Side-chain edits in a minibinder against a VapC45 PIN-like protein

This site asks a binder to solve two chemical problems at once: pairing with the polar backbone of a strand, and covering the largely nonpolar helical surface beside it. The target is the VapC45 PIN like domain-containing protein from Hyphomicrobiales. All structures and effects on binding described here come from computational prediction, and none is measured at the bench.

Target sequence: MDRVLSAEGRWIVISSDWRITRNKAEYNAFRSSHLVGFFLSKGLYQSPLTKQIERVLALWQAIETQAGLVQGGAMFELSMTSTRVKQL

Starting binder, 63 residues: NNHIQWVSLLYPYDPKQAKKKKGREVGLKLTLGVDDDVSKKEKEAMEKETLSIFEKGMKKIVN

A model of the two together, with the target as the first chain:
């Protein structure tokens, strides 16, 4: 992890790799980190990669807003159709 | 098909600097999980292409 962030900084993680939420060790490490995770719903990660990126960009303001409001370790889900992110 | 199993993107976020729209690209990293038959060079090329698409779209949002 690049350490260019200030003490209040955090990493926004956008991922279709749901193993982090299901593997106990990875989950615990994530919950103790400065990461804020946004995981792609099944309908979204089964879409072509360009569609996945397009959707992330469409939701970017919502993603950044949530990352500014929560502590590290928070996890959210992005969907194909919803205009809001859903906290996990 | 692109032989892509998953995508992960790390974007550095600093709430003190979010409103200034500067320095967002420092430390930005995109990684792809790919099928076993995809070479390292092919994986890296796919990652660079995907990151370029994301960065181009991000410039429209933050500018």
């Amino acid at each position: 992890m690049d350490r260019v962030l200030s003490a209040e900084g955090r990493w926004i993680v956008i991922s279709s790799d749901w193993r982090i939420t299901r593997n106990k060790a990875e989950y615990n490490a994530f919950r103790s980190s400065h990461l804020v995770g946004f995981f792609l719903s099944k309908g979204l990660y089964q879409s072509p990669l360009t569609k996945q990126i397009e959707r992330v960009l469409a939701l970017w303001q919502a993603i950044e807003t949530q990352a500014g409001l929560v502590q590290g370790g928070a996890m959210f889900e992005l969907s194909m159709t919803s205009t809001r992110v859903k906290q996990l | 098909n692109n032989h892509i199993q998953w995508v992960s993107l790390l974007y550095p976020y600093d709430p003190k600097q979010a409103k200034k729209k500067k320095g967002r690209e420092v430390g930005l990293k995109l990684t792809l999980g790919v099928d076993d038959d995809v070479s390292k060079k092919e994986k890296e090329a796919m990652e660079k292409e995907t990151l370029s698409i994301f960065e181009k779209g991000m410039k429209k949002i933050v500018n």

In the starting model, the binder's first strand runs along target residues R10 to S16, while its second helix lies against target L49, I53, L57 and W60. Each step edits the template, meaning the best design so far, and is compared with it.

Step 1. I53V, in the binder's second helix, is predicted to be damaging. The isoleucine only grazes target T50 and I53, whereas the valine rests against target I53. Elsewhere, binder I4 gains contact with target L49 and binder Y13 stops packing against target R10. These mixed changes do not explain the result.

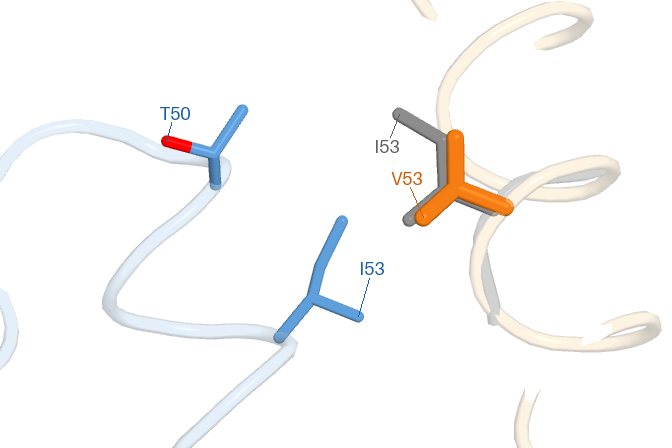
Binder edit I53V beside target T50 and I53, with the old side chain gray, the new one orange and target residues blue. These views use one predicted model apiece and draw its polar contacts as dashes; the text goes by what most predictions agree on, which may be fewer bonds.

Step 2. With I4T in a loop and V7A in the first strand, predicted binding is greatly reduced. In the template, I4 brushes target L49, and V7 leans on it while making backbone hydrogen bonds to target S15 and S16. The variant cannot be placed reliably. Less nonpolar cover for target L49 is a possible cause.

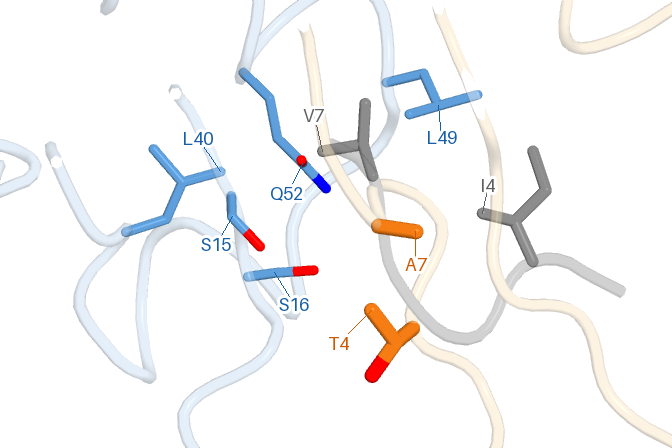
V7A and I4T with target S15, S16, L40, L49 and Q52.

Step 3. A18L and I61V, one in each binder helix, are computed to be unfavorable. Position 18 has no lasting target contact in either form. Binder I61 spans target L57 and W60, but valine reaches only W60. The binder shifts and its F54 leaves target W60, which may reflect looser helix packing.

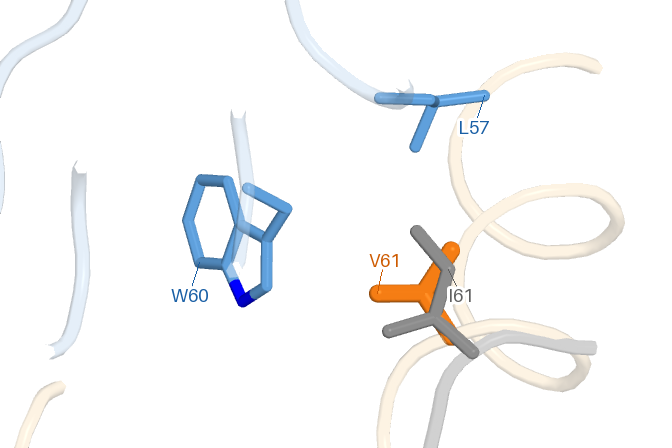
I61V near target L57 and W60.

Step 4. After D14R and P15L, where a loop enters the first helix, the modelled interaction gets weaker. Arginine loses the aspartate's hydrogen bond to target S6, and leucine meets target E64 where proline met E8. The binder docks differently, so neither edit can be judged alone.

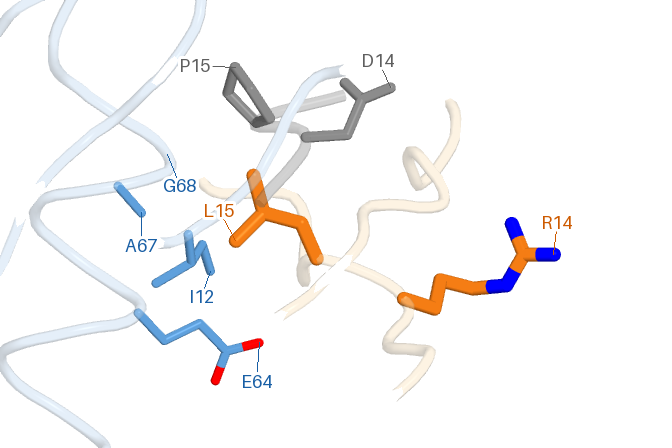
P15L and D14R with target I12, E64, A67 and G68, the old binder overlaid on the new pose.

Step 5. R24V in a loop and G57A in the second helix are predicted to be severely damaging. Valine cannot keep the arginine's salt bridge to target E64. Alanine contacts target L57 more fully than glycine, but the binder shifts and its V7 leaves target L49. Either the lost charge pair or the added methyl group could be responsible.

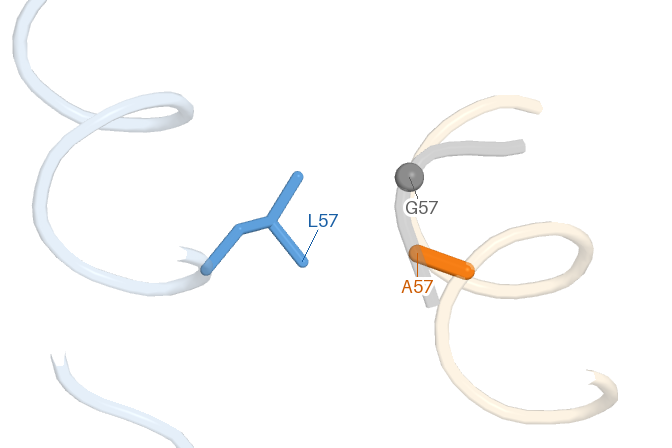
G57A beside target L57.

Step 6. I4T alone makes the modelled interaction much weaker. Threonine skims target L49 and Q52, much as isoleucine skimmed L49. Nearby, binder W6 loses its packing against target S16, and binder S8 its hydrogen bond to target S15. A nonpolar residue here may steady the start of the strand, and this edit could account for much of step 2.

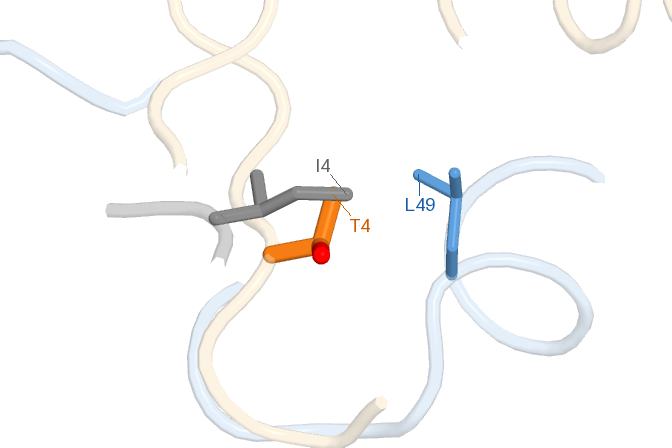
I4T beside target L49.

Step 7. V7F and M58I improve predicted binding, and both enter the template. Valine packed only against target L49, while phenylalanine reaches target I14, S16, L40, L49 and Q52 and keeps the backbone hydrogen bonds. In the second helix, I58 retains target W60 but gives up L57. Binder Y11 also gains a hydrogen bond to target E64. The ring, which seems to fill a mostly nonpolar pocket between strand and helix, is the likelier contributor, though it is not tested alone.

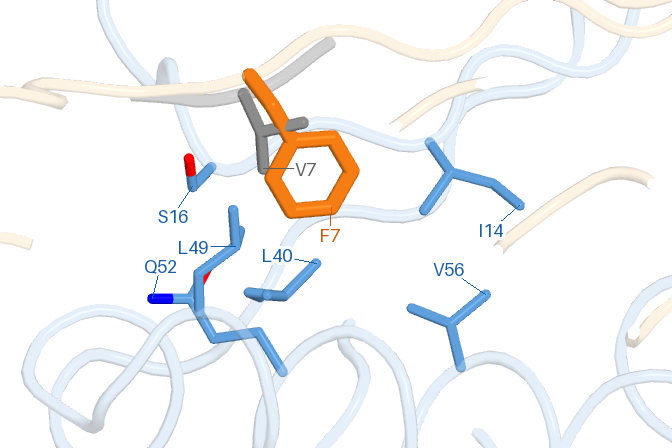
V7F among target I14, S16, L40, L49, Q52 and V56.

Step 8. T50Y, in the binder's second helix, is predicted to be advantageous and is carried forward. The template's threonine makes only glancing contact with target L49 and I53, whereas tyrosine lies against both. Its broad ring probably covers aliphatic surface that the short polar residue leaves open.

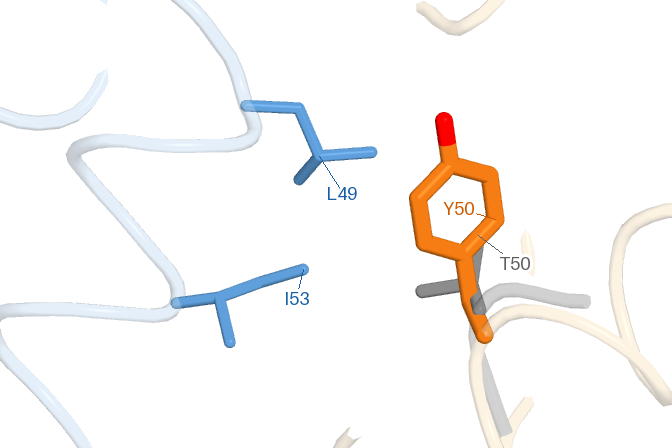
Binder edit T50Y with target L49 and I53.

Step 9. F7Y and P12R, both in the first strand, are computed to be unfavorable. Tyrosine donates or accepts a hydrogen bond with target Q52 but loses the packing against target I14 and L40. Arginine keeps proline's contact with target W11 and bonds to the backbone of target E8. The new polar contacts may not repay a poorer fit in the pocket.

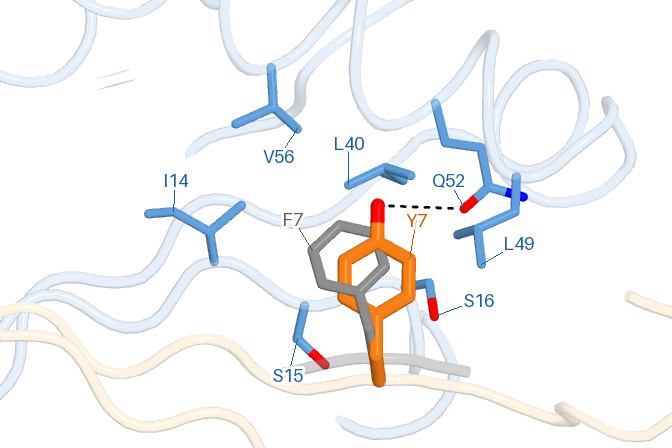
F7Y with target residues including I14, L40, L49 and Q52.

Step 10. L9E, in the middle of the first strand, sharply reduces predicted binding. Leucine pairs with target I14 through the backbone and also packs against it, while the glutamate variant has no dependable docking position. The likely cost is burying a charge against nonpolar surface.

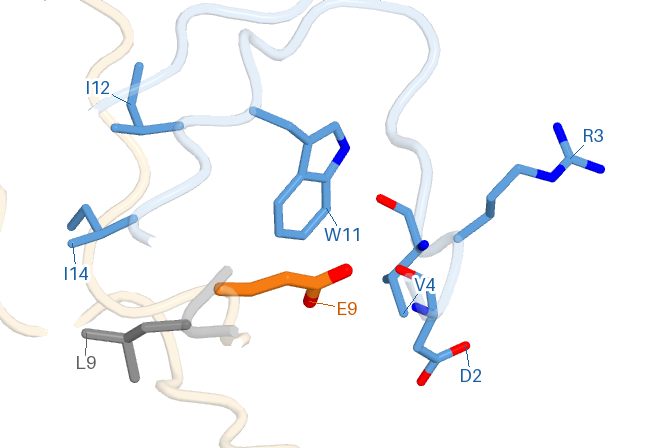
L9E overlaid on the earlier design's pose, with target residues including W11, I12 and I14.

Step 11. F7Q with I58M is computed to be strongly unfavorable. Glutamine keeps backbone bonds to target S15 and S16 but none of the ring's packing. Methionine regains target L57, while binder S8 and Y11 lose their hydrogen bonds to target S15 and E64. Backbone pairing appears unable to make up for a vacated pocket.

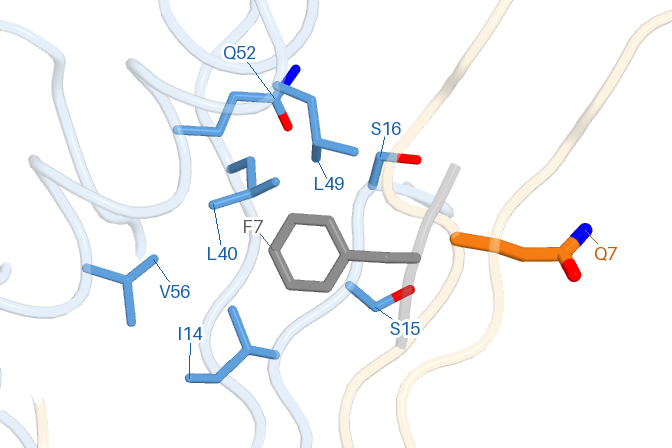
F7Q with target residues including S15, S16, L40 and L49.

Step 12. The modelled interaction gets far weaker with F7T and R24H. Threonine now pairs with target I14, replacing binder L9 there, and binder I4 moves to target S16 and L40, suggesting that the strand slips out of register. Histidine loses the salt bridge to target E64. Both changes plausibly contribute.

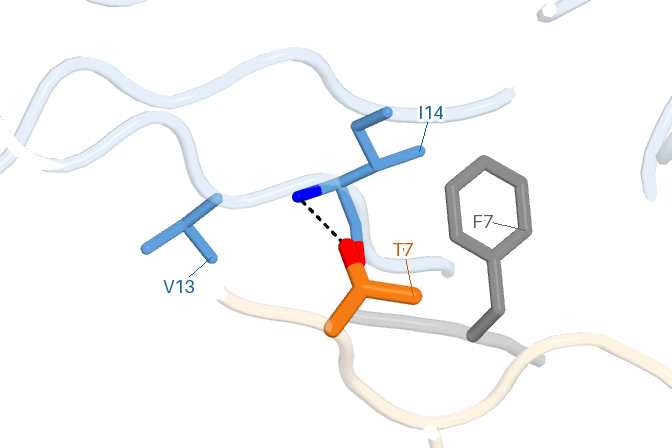
F7T with target V13 and I14, the old binder overlaid on the new pose.

Step 13. F7M with I58M reduces predicted binding. M7 preserves the backbone bonds but packs only against target L49, and M58 again reaches target L57 as well as W60. The loss is smaller than in step 11, whose variant differs only at position 7, so the pocket seems to prefer a nonpolar chain to an amide.

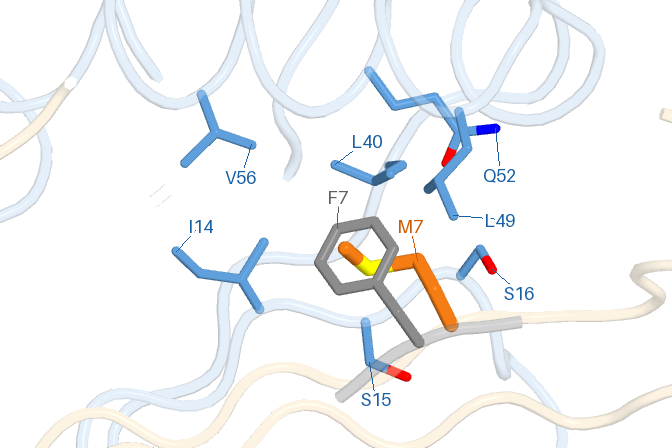
F7M with target residues including I14, L40, L49 and Q52.

Step 14. I4V and F54M are predicted to be damaging. Valine keeps the loop's contact with target L49. In the second helix, methionine touches target I53 and L57 where phenylalanine touched I53 and V56, and binder I53 loses its packing against target I53. Smaller or more flexible side chains may fit less snugly, but the two effects are not separated.

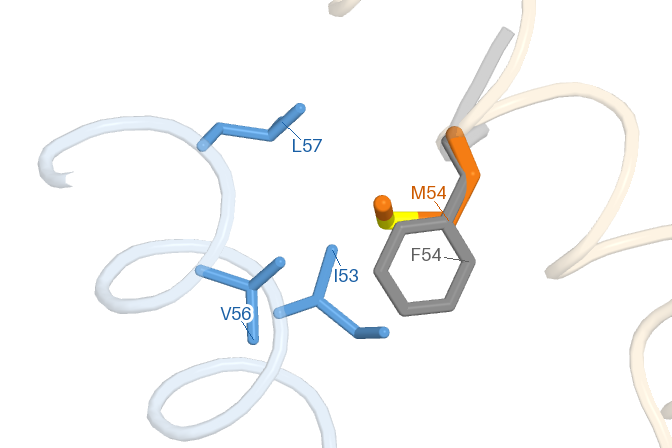
F54M with target I53, V56 and L57.

Step 15. P12Y and G27R are computed to be favorable, and both join the template. Proline touched only target W11, whereas tyrosine lies along target G9, R10 and W11 and hydrogen-bonds to the G9 backbone. From the second strand, arginine reaches target W11, where glycine had no stable contact. Fuller cover of this tryptophan and its neighbours may explain the gain, though neither edit is isolated.

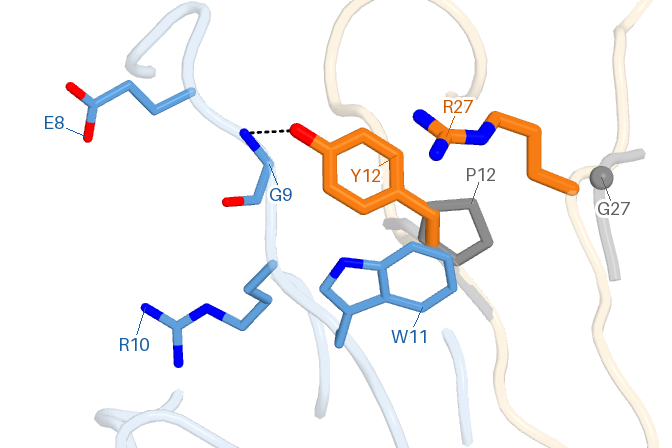
P12Y and G27R with target E8, G9, R10 and W11.

Step 16. Predicted binding is reduced by L9F and L10K in the first strand. Phenylalanine keeps target I14 and adds W60, and lysine keeps target W11 and adds V13. However, binder S8 loses its hydrogen bond to target S15, and binder Y11 its packing against target E64. Extra bulk or charge may disturb the strand despite the added contacts.

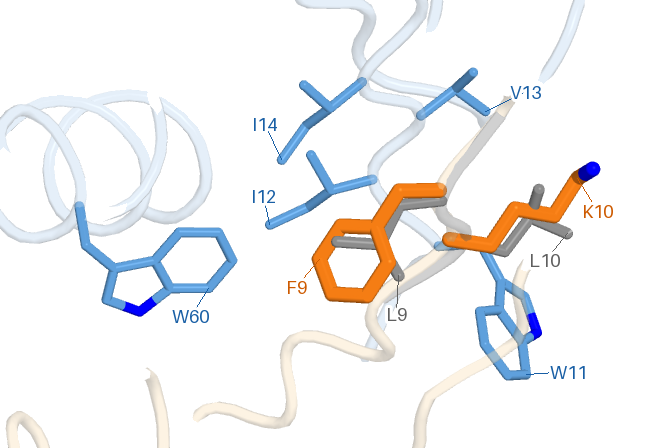
L9F and L10K with target W11, I12, V13, I14 and W60.

Step 17. Y12F and Y50I are predicted to be tolerated, with binding about unchanged, and the template keeps both tyrosines. Phenylalanine retains the packing along target G9 to W11 without the hydrogen bond, hinting that the ring matters more than that bond. Isoleucine holds target L49 but not target I53.

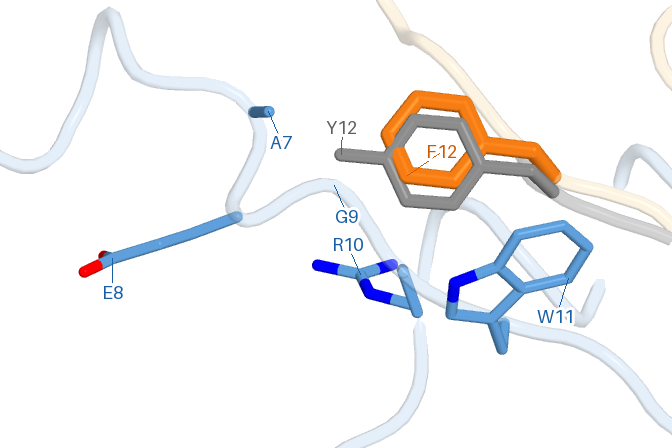
Y12F with target A7, E8, G9, R10 and W11.

Step 18. F7V with L10A makes the modelled interaction much weaker. Valine keeps the backbone bonds, but its packing shrinks to target L49. Alanine still touches target W11, as leucine did, and binder S8 loses its bond to target S15. An underfilled pocket is again plausible, although L10A may share the cost.

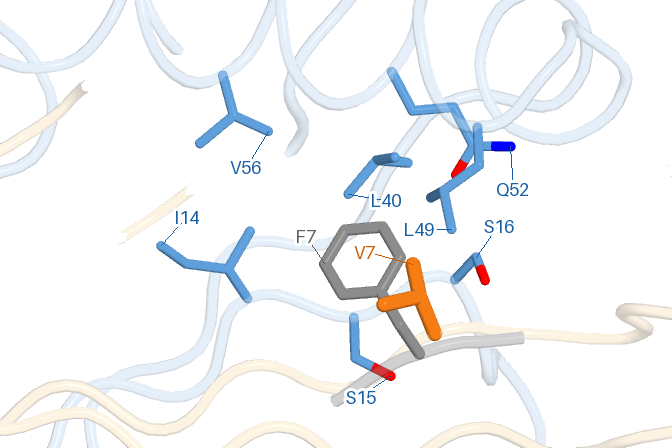
F7V with target residues including I14, L40, L49 and Q52.

The best design overall is the template from step 15, carrying V7F, P12Y, G27R, T50Y and M58I. Its predicted binding is far better than that of the start, and its interface is modelled with confidence.

Final sequence: NNHIQWFSLLYYYDPKQAKKKKGREVRLKLTLGVDDDVSKKEKEAMEKEYLSIFEKGIKKIVN

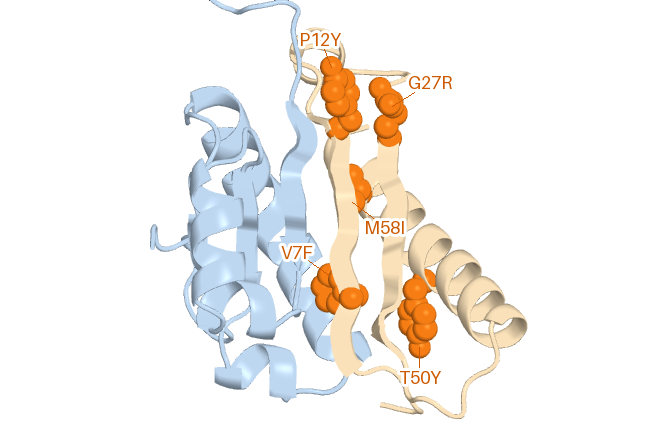
The final complex, with the target pale blue, the binder pale orange and side chains that differ from the start as orange spheres.

The predictions favor a binder strand whose positions 7, 9, 11 and 13 pair with the backbone of target S16, I14, I12 and R10. Phenylalanine is preferred at binder position 7, in the pocket by target I14, L40 and L49. Every variant replacing it fares worse, although each carries a second edit. The best models also have binder I4 by target L49, binder L9 on target I14, and binder S8 bonded to target S15. They cover target W11 with binder L10, an aromatic residue at 12 and arginine at 27, and meet target E64 with binder Y11 and R24.

On the binder's second helix, the predictions favor substantial hydrophobic side chains facing target L49 through W60: tyrosine or perhaps isoleucine at 50, phenylalanine at 54, and isoleucine at 53, 58 and 61. Single edits argue against threonine at binder position 4, glutamate at 9 and valine at 53. Paired edits suggest also avoiding loss of the salt bridge, a shorter side chain at 61, and added contacts that come at the expense of the strand's existing fit.